Minibinder designs against CGI121

The target is the EKC/KEOPS complex subunit CGI121 from Lipomycetaceae.

Target sequence: MASGLTLRLPQFPHSSVHIGLYTSVTNASMIRRELLSGNTRYSYAFVDPRCVLSLAHVLAAVYRALTDMEAGGMRTRTLSSEIVFAFGGTMNIADTLRRFGINDDSDSLLVVKVDTDQVERSNSVWDDLGEIVQGTSIPATDENIAPLTDVEIVRKNYKIQEGISLDDRSEATKVVSGAIALRGYL

Starting minibinder, 67 residues: LKNLRPQLYFLFFFFSDDEDEEEAYKRIRKLIKEYFKINGSDYEEEIEEMLEEVFREIKKGEFFELI

Predicted complex (target, then binder):
Amino acid sequence: MASGLTLRLPQFPHSSVHIGLYTSVTNASMIRRELLSGNTRYSYAFVDPRCVLSLAHVLAAVYRALTDMEAGGMRTRTLSSEIVFAFGGTMNIADTLRRFGINDDSDSLLVVKVDTDQVERSNSVWDDLGEIVQGTSIPATDENIAPLTDVEIVRKNYKIQEGISLDDRSEATKVVSGAIALRGYL
Amino acid sequence: LKNLRPQLYFLFFFFSDDEDEEEAYKRIRKLIKEYFKINGSDYEEEIEEMLEEVFREIKKGEFFELI
Repeated sequence: MASGLTLRLPQFPHSSVHIGLYTSVTNASMIRRELLSGNTRYSYAFVDPRCVLSLAHVLAAVYRALTDMEAGGMRTRTLSSEIVFAFGGTMNIADTLRRFGINDDSDSLLVVKVDTDQVERSNSVWDDLGEIVQGTSIPATDENIAPLTDVEIVRKNYKIQEGISLDDRSEATKVVSGAIALRGYL
Repeated sequence: LKNLRPQLYFLFFFFSDDEDEEEAYKRIRKLIKEYFKINGSDYEEEIEEMLEEVFREIKKGEFFELI
């Protein structure tokens, strides 16, 4: 039985953050159709791992979404969609969901779900996801994320100048985390 | 601007993970100035003051806990 990573951000003590990583995904187009139709069973942040540099990059987006939610500043209808939106360096919702979200031909997925203390589950989040995602679960670690990353997609998504190297994953993560944190304030 | 302060705390925690707090401050300040250059902002002074306040307040710790 596959399981992912569950953690808590001390700044949000009533929220559990679940992060799953899937490879060999065969049903991305079906998942995308269900998401677009508003099926609440599919209310997860499905993120294209080619756009993701590291676990810290994911947490920057989660942190931004949670801070916006608590301040009453969410721009999308759900926390899950807000998490995908939070990855973006711009305030354009549709463009961000297209760039960072699930594609019809995605063969790997990074999945984020935030549960508050008031959420009661009959099954674990991993059992629920196992019924939704047809793929192989692997740990959501920097080691497993790095081979999935396409750094040139990251460069395009964050408009990073060609002279700035993305080979140092830690440094690249700091650049994109800054873009996420500062989005809309400047 | 009130929602920016939590983001600055995040950046300090993340940047301080592998460098001391003084170096993290310098790098965050540089990042913000590059953002001003590209996007322009009427809030440069307020953001600089906020960054200094966050730097003085911050204590290094873990940003997340496994559960």

Nothing here is measured in a lab: the structures and the outcomes are all computed predictions.

Given L31P+Y35R+E65D, predicted binding of the starting design drops. The original L31 rests on target G178, Y35 on target A179, L182 and L186, and E65 on target P10. The variant cannot be placed reliably, so its contacts are unknown. Proline at 31 may distort binder helix 2, or arginine may suit the nonpolar patch poorly. The starting design remains the current lead.

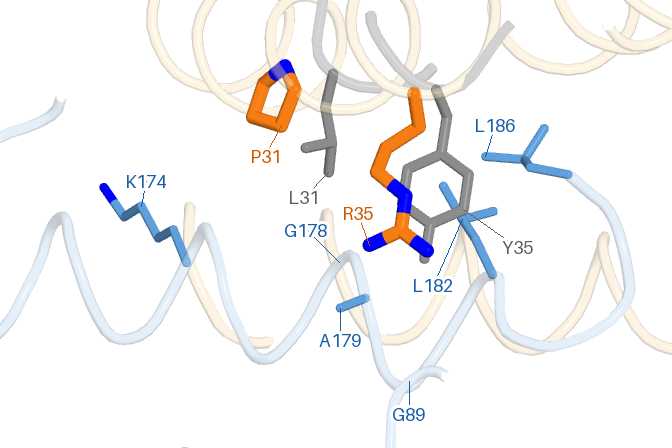
Y35R and L31P near target G178, A179, L182 and L186, with old side chains gray, new ones orange and target residues blue. In every panel, a dashed line is a polar contact in that particular model; some don't hold up in repeat predictions, and the text doesn't count them.

N3L+Q7P+G40F is predicted to be unfavorable for binding and is dropped. In the current lead, N3 contacts target Y185, G40 grazes target L186, and Q7 hydrogen-bonds to target T67 while lying against Y63, R64 and A181. No dependable complex emerges for the variant. Proline removes the glutamine amide and may bend helix 1, making Q7P a plausible cause.

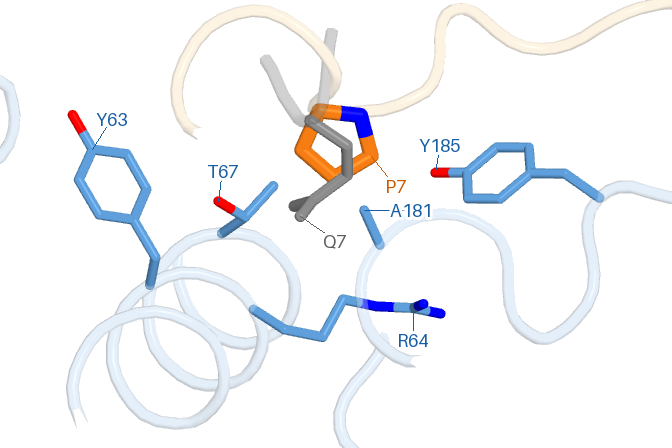
Q7P among target Y63, R64, T67 and A181.

Grafting Q7R+L11K onto the current lead loosens its predicted grip on the target. Binder L11 lies against the small target residues S177 and A181, next to the site of binder Q7. The variant's position is uncertain, but two long, positive side chains probably fit poorly near target R64. Neither is kept.

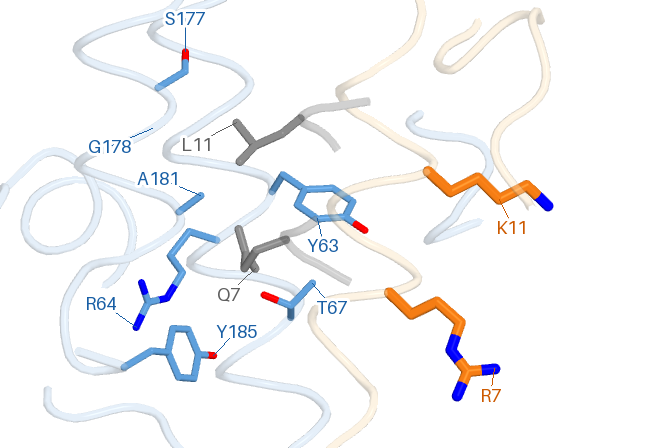
Q7R+L11K laid onto the earlier design's pose, with target R64, T67, S177 and A181.

Applied to the current lead, N3L+L31M+Y35E is predicted to be neutral for binding and is not adopted. L3 keeps the backbone hydrogen bond to target Y185 and also reaches A71. M31 only brushes the target around G178, while E35 retains target L186 but gives up A179 and L182. The aromatic ring at 35 therefore looks dispensable, at least in this combination.

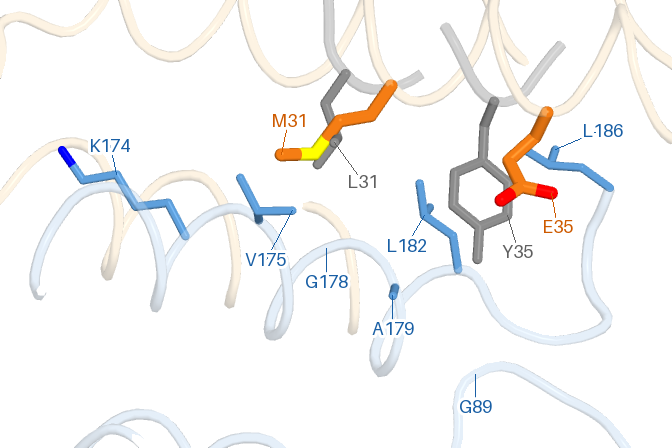
Y35E and L31M beside target G178, A179, L182 and L186.

In the P6M+Y35E+F36A variant, predicted recognition of the target is better, and this design becomes the current lead. M6 keeps the backbone hydrogen bond to target Y63, while its packing moves from that residue to T67. E35 stays against target A179 and L182. A36 hardly reaches target L186, which F36 covered and binder S41 now meets. Since Y35E also appears in a neutral design, the gain may come from position 6 or 36, though neither is tested alone.

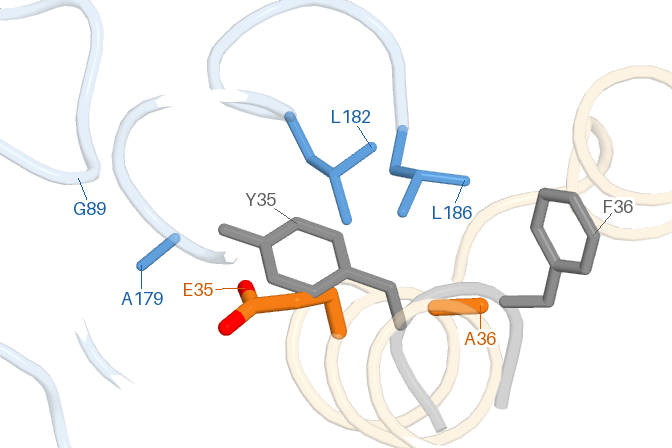
Y35E and F36A near target A179, L182 and L186.

Given M6F+Q7V+E35V+I67S, modelled binding falls, and the current lead stands. The replaced residues touch target T67 (M6 and Q7), A179 and L182 (E35), and Q11 (I67). The new arrangement is too uncertain to read. Valine at 7 cannot make glutamine's side-chain hydrogen bond, and valines generally sit poorly in helices, so either effect may contribute.

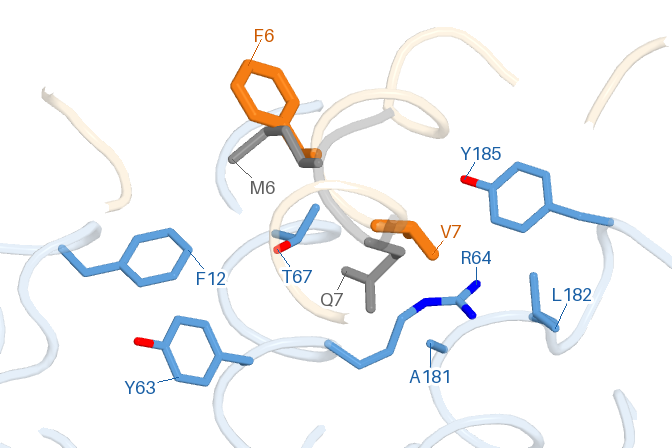
Q7V and M6F with target F12, Y63, R64 and T67.

Q7D+L31F+I47V is computed to be unfavorable for binding and is set aside. In the current lead, L31 contacts target V175, and I47 in helix 3 meets target Y185 and L186. Aspartate shortens and charges position 7, phenylalanine adds bulk at 31, and valine trims 47. Without a trustworthy model of the complex, these effects cannot be separated.

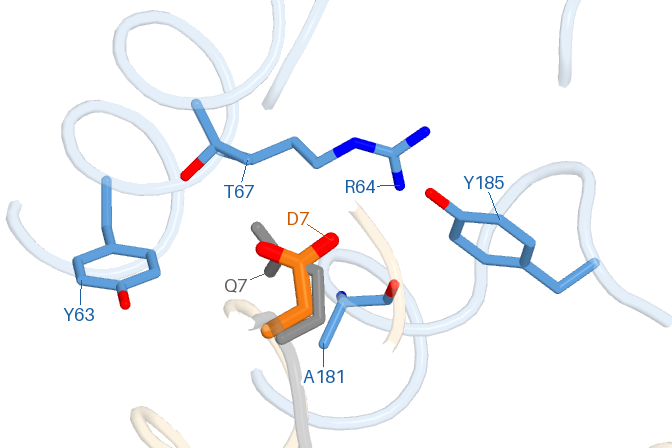
Q7D beside target Y63, R64, T67 and A181.

Grafting F13R+F14L+L31M onto the current lead greatly improves its predicted grip, and all three replacements are carried forward. Position 13 has no lasting target contact before or after. F14 lay against target A56, T173 and S177, whereas L14 only skims that area, and M31 touches target V175 more lightly than L31 did. These lighter contacts do not explain the gain. Elsewhere, M6 gains target F12 and Y63, and F10 gains target L59, so a smaller residue at 14 may let helix 1 settle better.

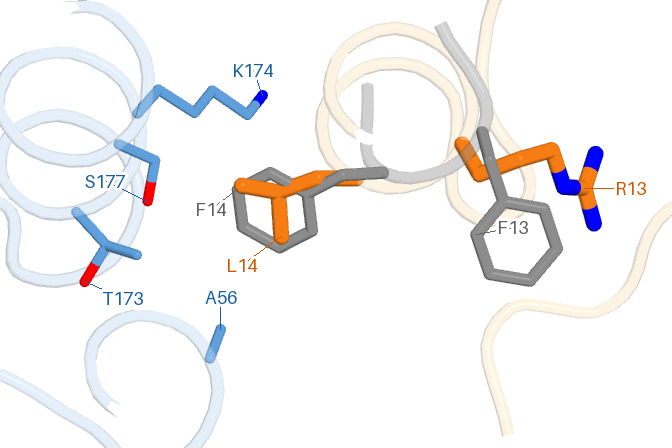
F14L and F13R with target A56, T173, K174 and S177.

Applied to the current lead, Q7D+F15Y+R27K is predicted to be highly detrimental to binding and is discarded. D7 still hydrogen-bonds to target T67 but no longer reaches Y63, and nearby binder N3 and L4 lose contacts with target T67 and Y185. Y15 stays on target K174 and adds a hydrogen bond to its backbone, while K27 preserves the salt bridge to target E171. The losses cluster around position 7, suggesting that aspartate is a poor stand-in for glutamine.

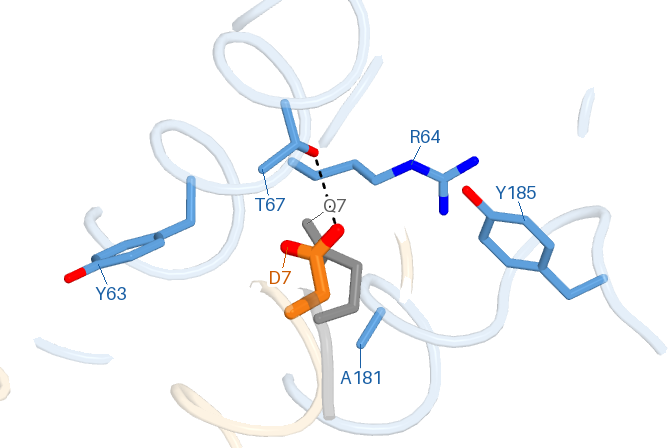
Q7D with target Y63, R64, T67, A181 and Y185.

In the F64G+E65D+L66E variant, predicted recognition is about the same, so the current lead is unchanged. These residues lie in the binder's C-terminal loop, where F64 rests on target Q11, E65 makes a backbone hydrogen bond to it, and L66 skims target L9 to Q11. None of the new residues holds a contact. The tail apparently contributes little at this stage, although closer packing of M31 on target G178 and L182 could offset a loss.

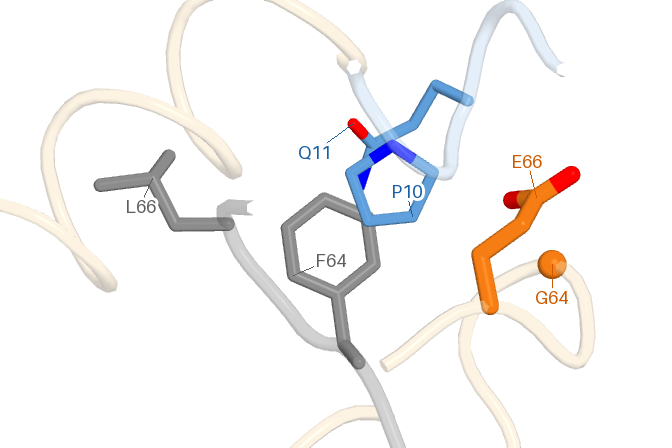
L66E and F64G near target P10 and Q11, with the old binder laid onto the new pose.

Given F64V+I67Q, predicted binding stays roughly level, and the pair is not kept. V64 loses the contact with target Q11, and Q67 loses the one isoleucine made with target L59. Binder M31 again gains target G178 and L182. This too suggests that the tail, as it lies here, adds little.

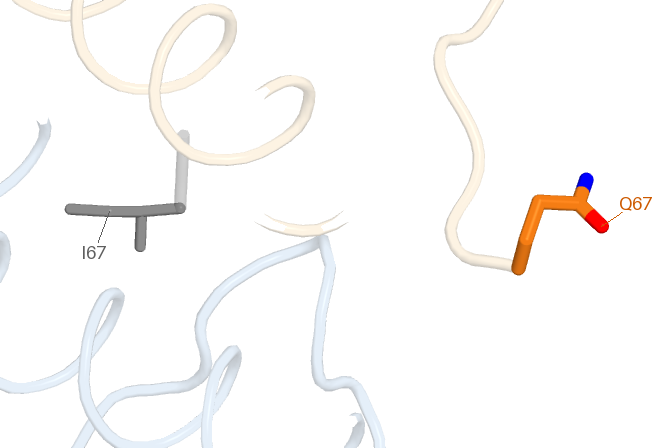
I67Q with the old binder laid onto the new pose and no target residue close enough to draw.

Q7R+E19K is predicted to be strongly unfavorable for binding, and the current lead stays. R7 forms a salt bridge with target D68, but it loses glutamine's contacts with target T67 and Y63 and brings a positive charge close to target R64. K19 gives up the salt bridge to target K174, which binder D17 now pairs with. The new pairings apparently do not compensate, and either replacement could be responsible.

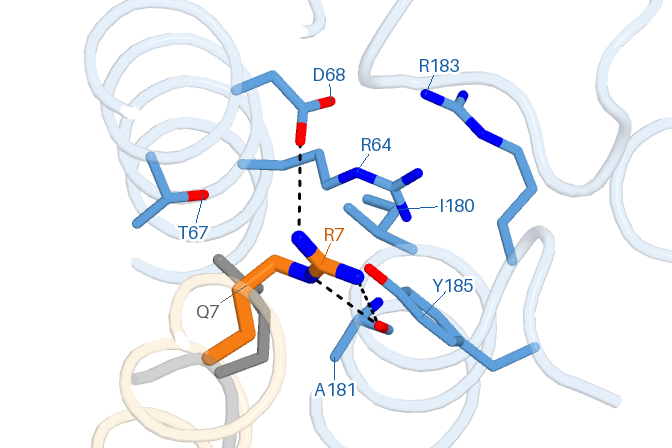
Q7R among target R64, T67, D68 and A181.

Grafting N3H+F15K+E19V onto the current lead sharply loosens its predicted grip, so none is retained. N3 touches target T67, while F15 lies along target K174 and E19 pairs with its charge. The variant has no reliable bound model. A likely reading is that K174 loses both a nonpolar neighbor and an acidic partner, and faces another lysine instead.

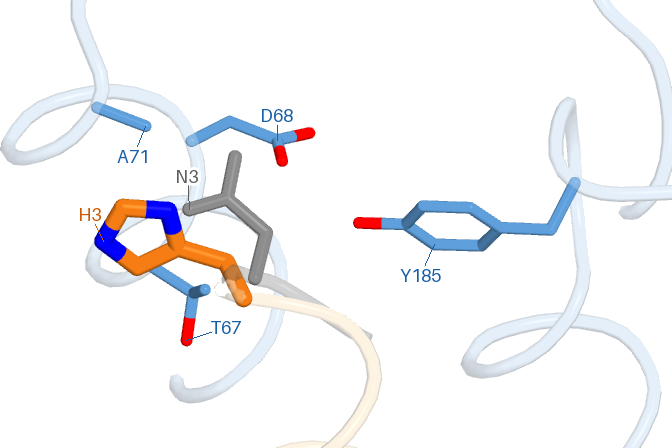
N3H near target T67, D68, A71 and Y185.

Applied to the current lead, L8F+R27K+I32P+S41V is predicted to be beneficial for binding, and this design takes over. F8 sits against target L182, which L8 only grazed. K27 keeps the salt bridge to target E171, P32 keeps target L182 but loses L186, and V41 has less contact with L186 than serine had. The tail also shifts: binder F63 gains target A56, while F64 and E65 leave target Q11. The larger residue at 8 or the moved tail may account for the gain, and helix 2 evidently tolerates a proline at 32.

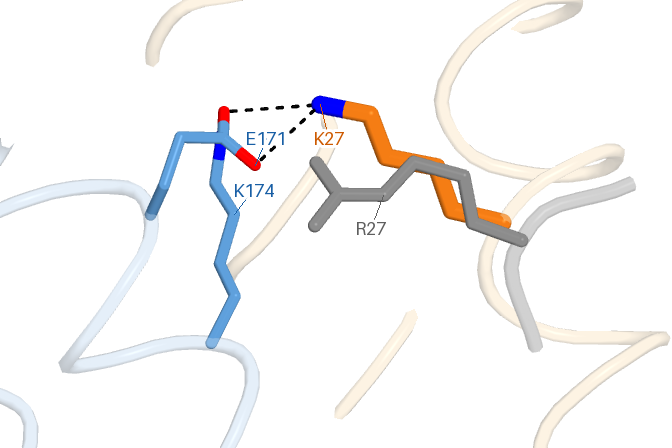
R27K beside target E171 and K174.

In the E62P+E65Y variant, predicted recognition is better, and both replacements join the current lead. P62, like the glutamate, only brushes target P10. Y65 keeps a backbone-to-backbone hydrogen bond with target R8, and trades the salt bridge to that arginine for packing against R8 and P10. An aromatic ring may cover this target loop better than a carboxylate does, and proline may stiffen the tail.

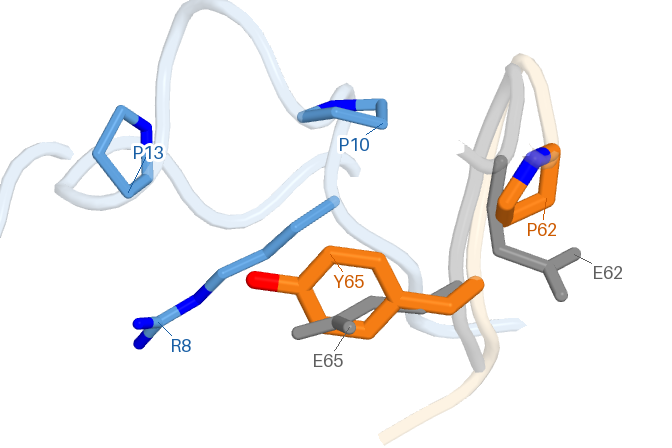
E65Y and E62P with target R8, P10 and P13.

Given N3L+I67E, predicted binding drops, and neither is adopted. L3 adds target A71 to its contacts with T67 and Y185. E67 keeps the backbone pairing with target T6 and gains a salt bridge to R8 and a hydrogen bond to S16, but loses isoleucine's packing on target L7. Binder M6 and Q7 also lose packing on target Y63 and R64, respectively. As N3L occurs earlier in a neutral design, I67E is the likelier cause: with the tail now along a target strand, nonpolar contact may outweigh the added polar bonds.

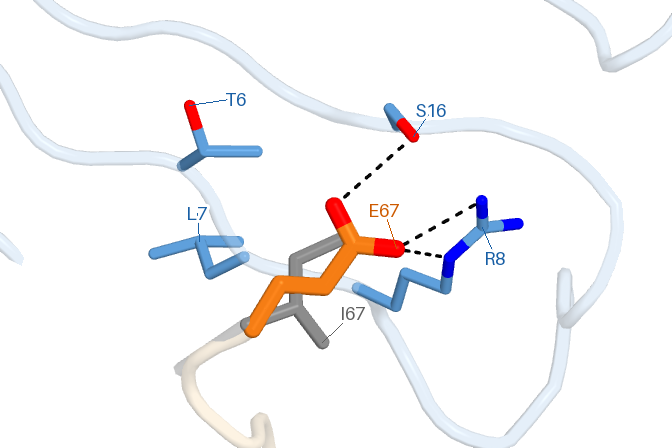
I67E beside target T6, L7, R8 and S16.

The best design overall is the one completed by E62P+E65Y. It carries P6M+L8F+F13R+F14L+R27K+L31M+I32P+Y35E+F36A+S41V+E62P+E65Y, has a confidently modelled interface, and is predicted to bind far better than the start.

Final sequence: LKNLRMQFYFLFRLFSDDEDEEEAYKKIRKMPKEEAKINGVDYEEEIEEMLEEVFREIKKGPFFYLI

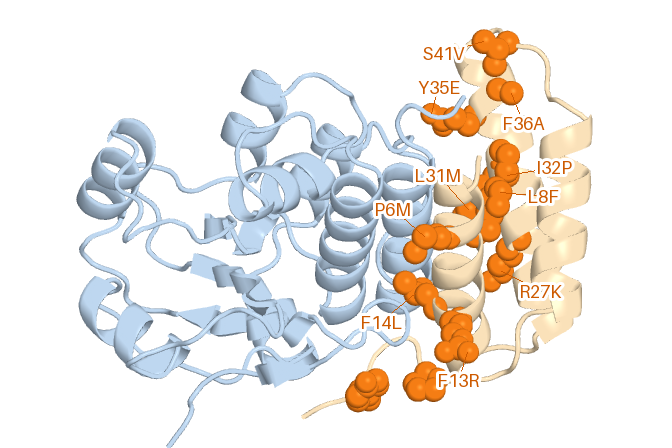
The whole final complex, with the target pale blue, the binder pale orange and side chains that differ from the start as orange spheres.

The predictions favor a binder whose first helix lays a mostly nonpolar face (M6, F8, F10, L11 and L14) across the target helices bearing A56 to T67 and S177 to L182. Within that face they favor glutamine at 7, which hydrogen-bonds to target T67 while reaching Y63. Around target K174 they favor an aromatic F15 and acidic D18 and E19, with a basic residue at 27 paired to target E171. Binder M31, P32, E35 and I47 cover target G178, L182 and L186, with no need for aromatics at 35 or 36. Once the tail pairs with the backbone of target T6 and R8, aromatic or nonpolar side chains at binder 63 to 67 appear preferred.

The changes to avoid are replacing Q7, putting lysine at 11 or 15, removing the acid at 19, placing proline at 31, and putting glutamate at 67 in the docked tail. Each is seen only alongside other replacements, so these are inferences, best supported at position 7, where every design without glutamine is predicted to bind worse.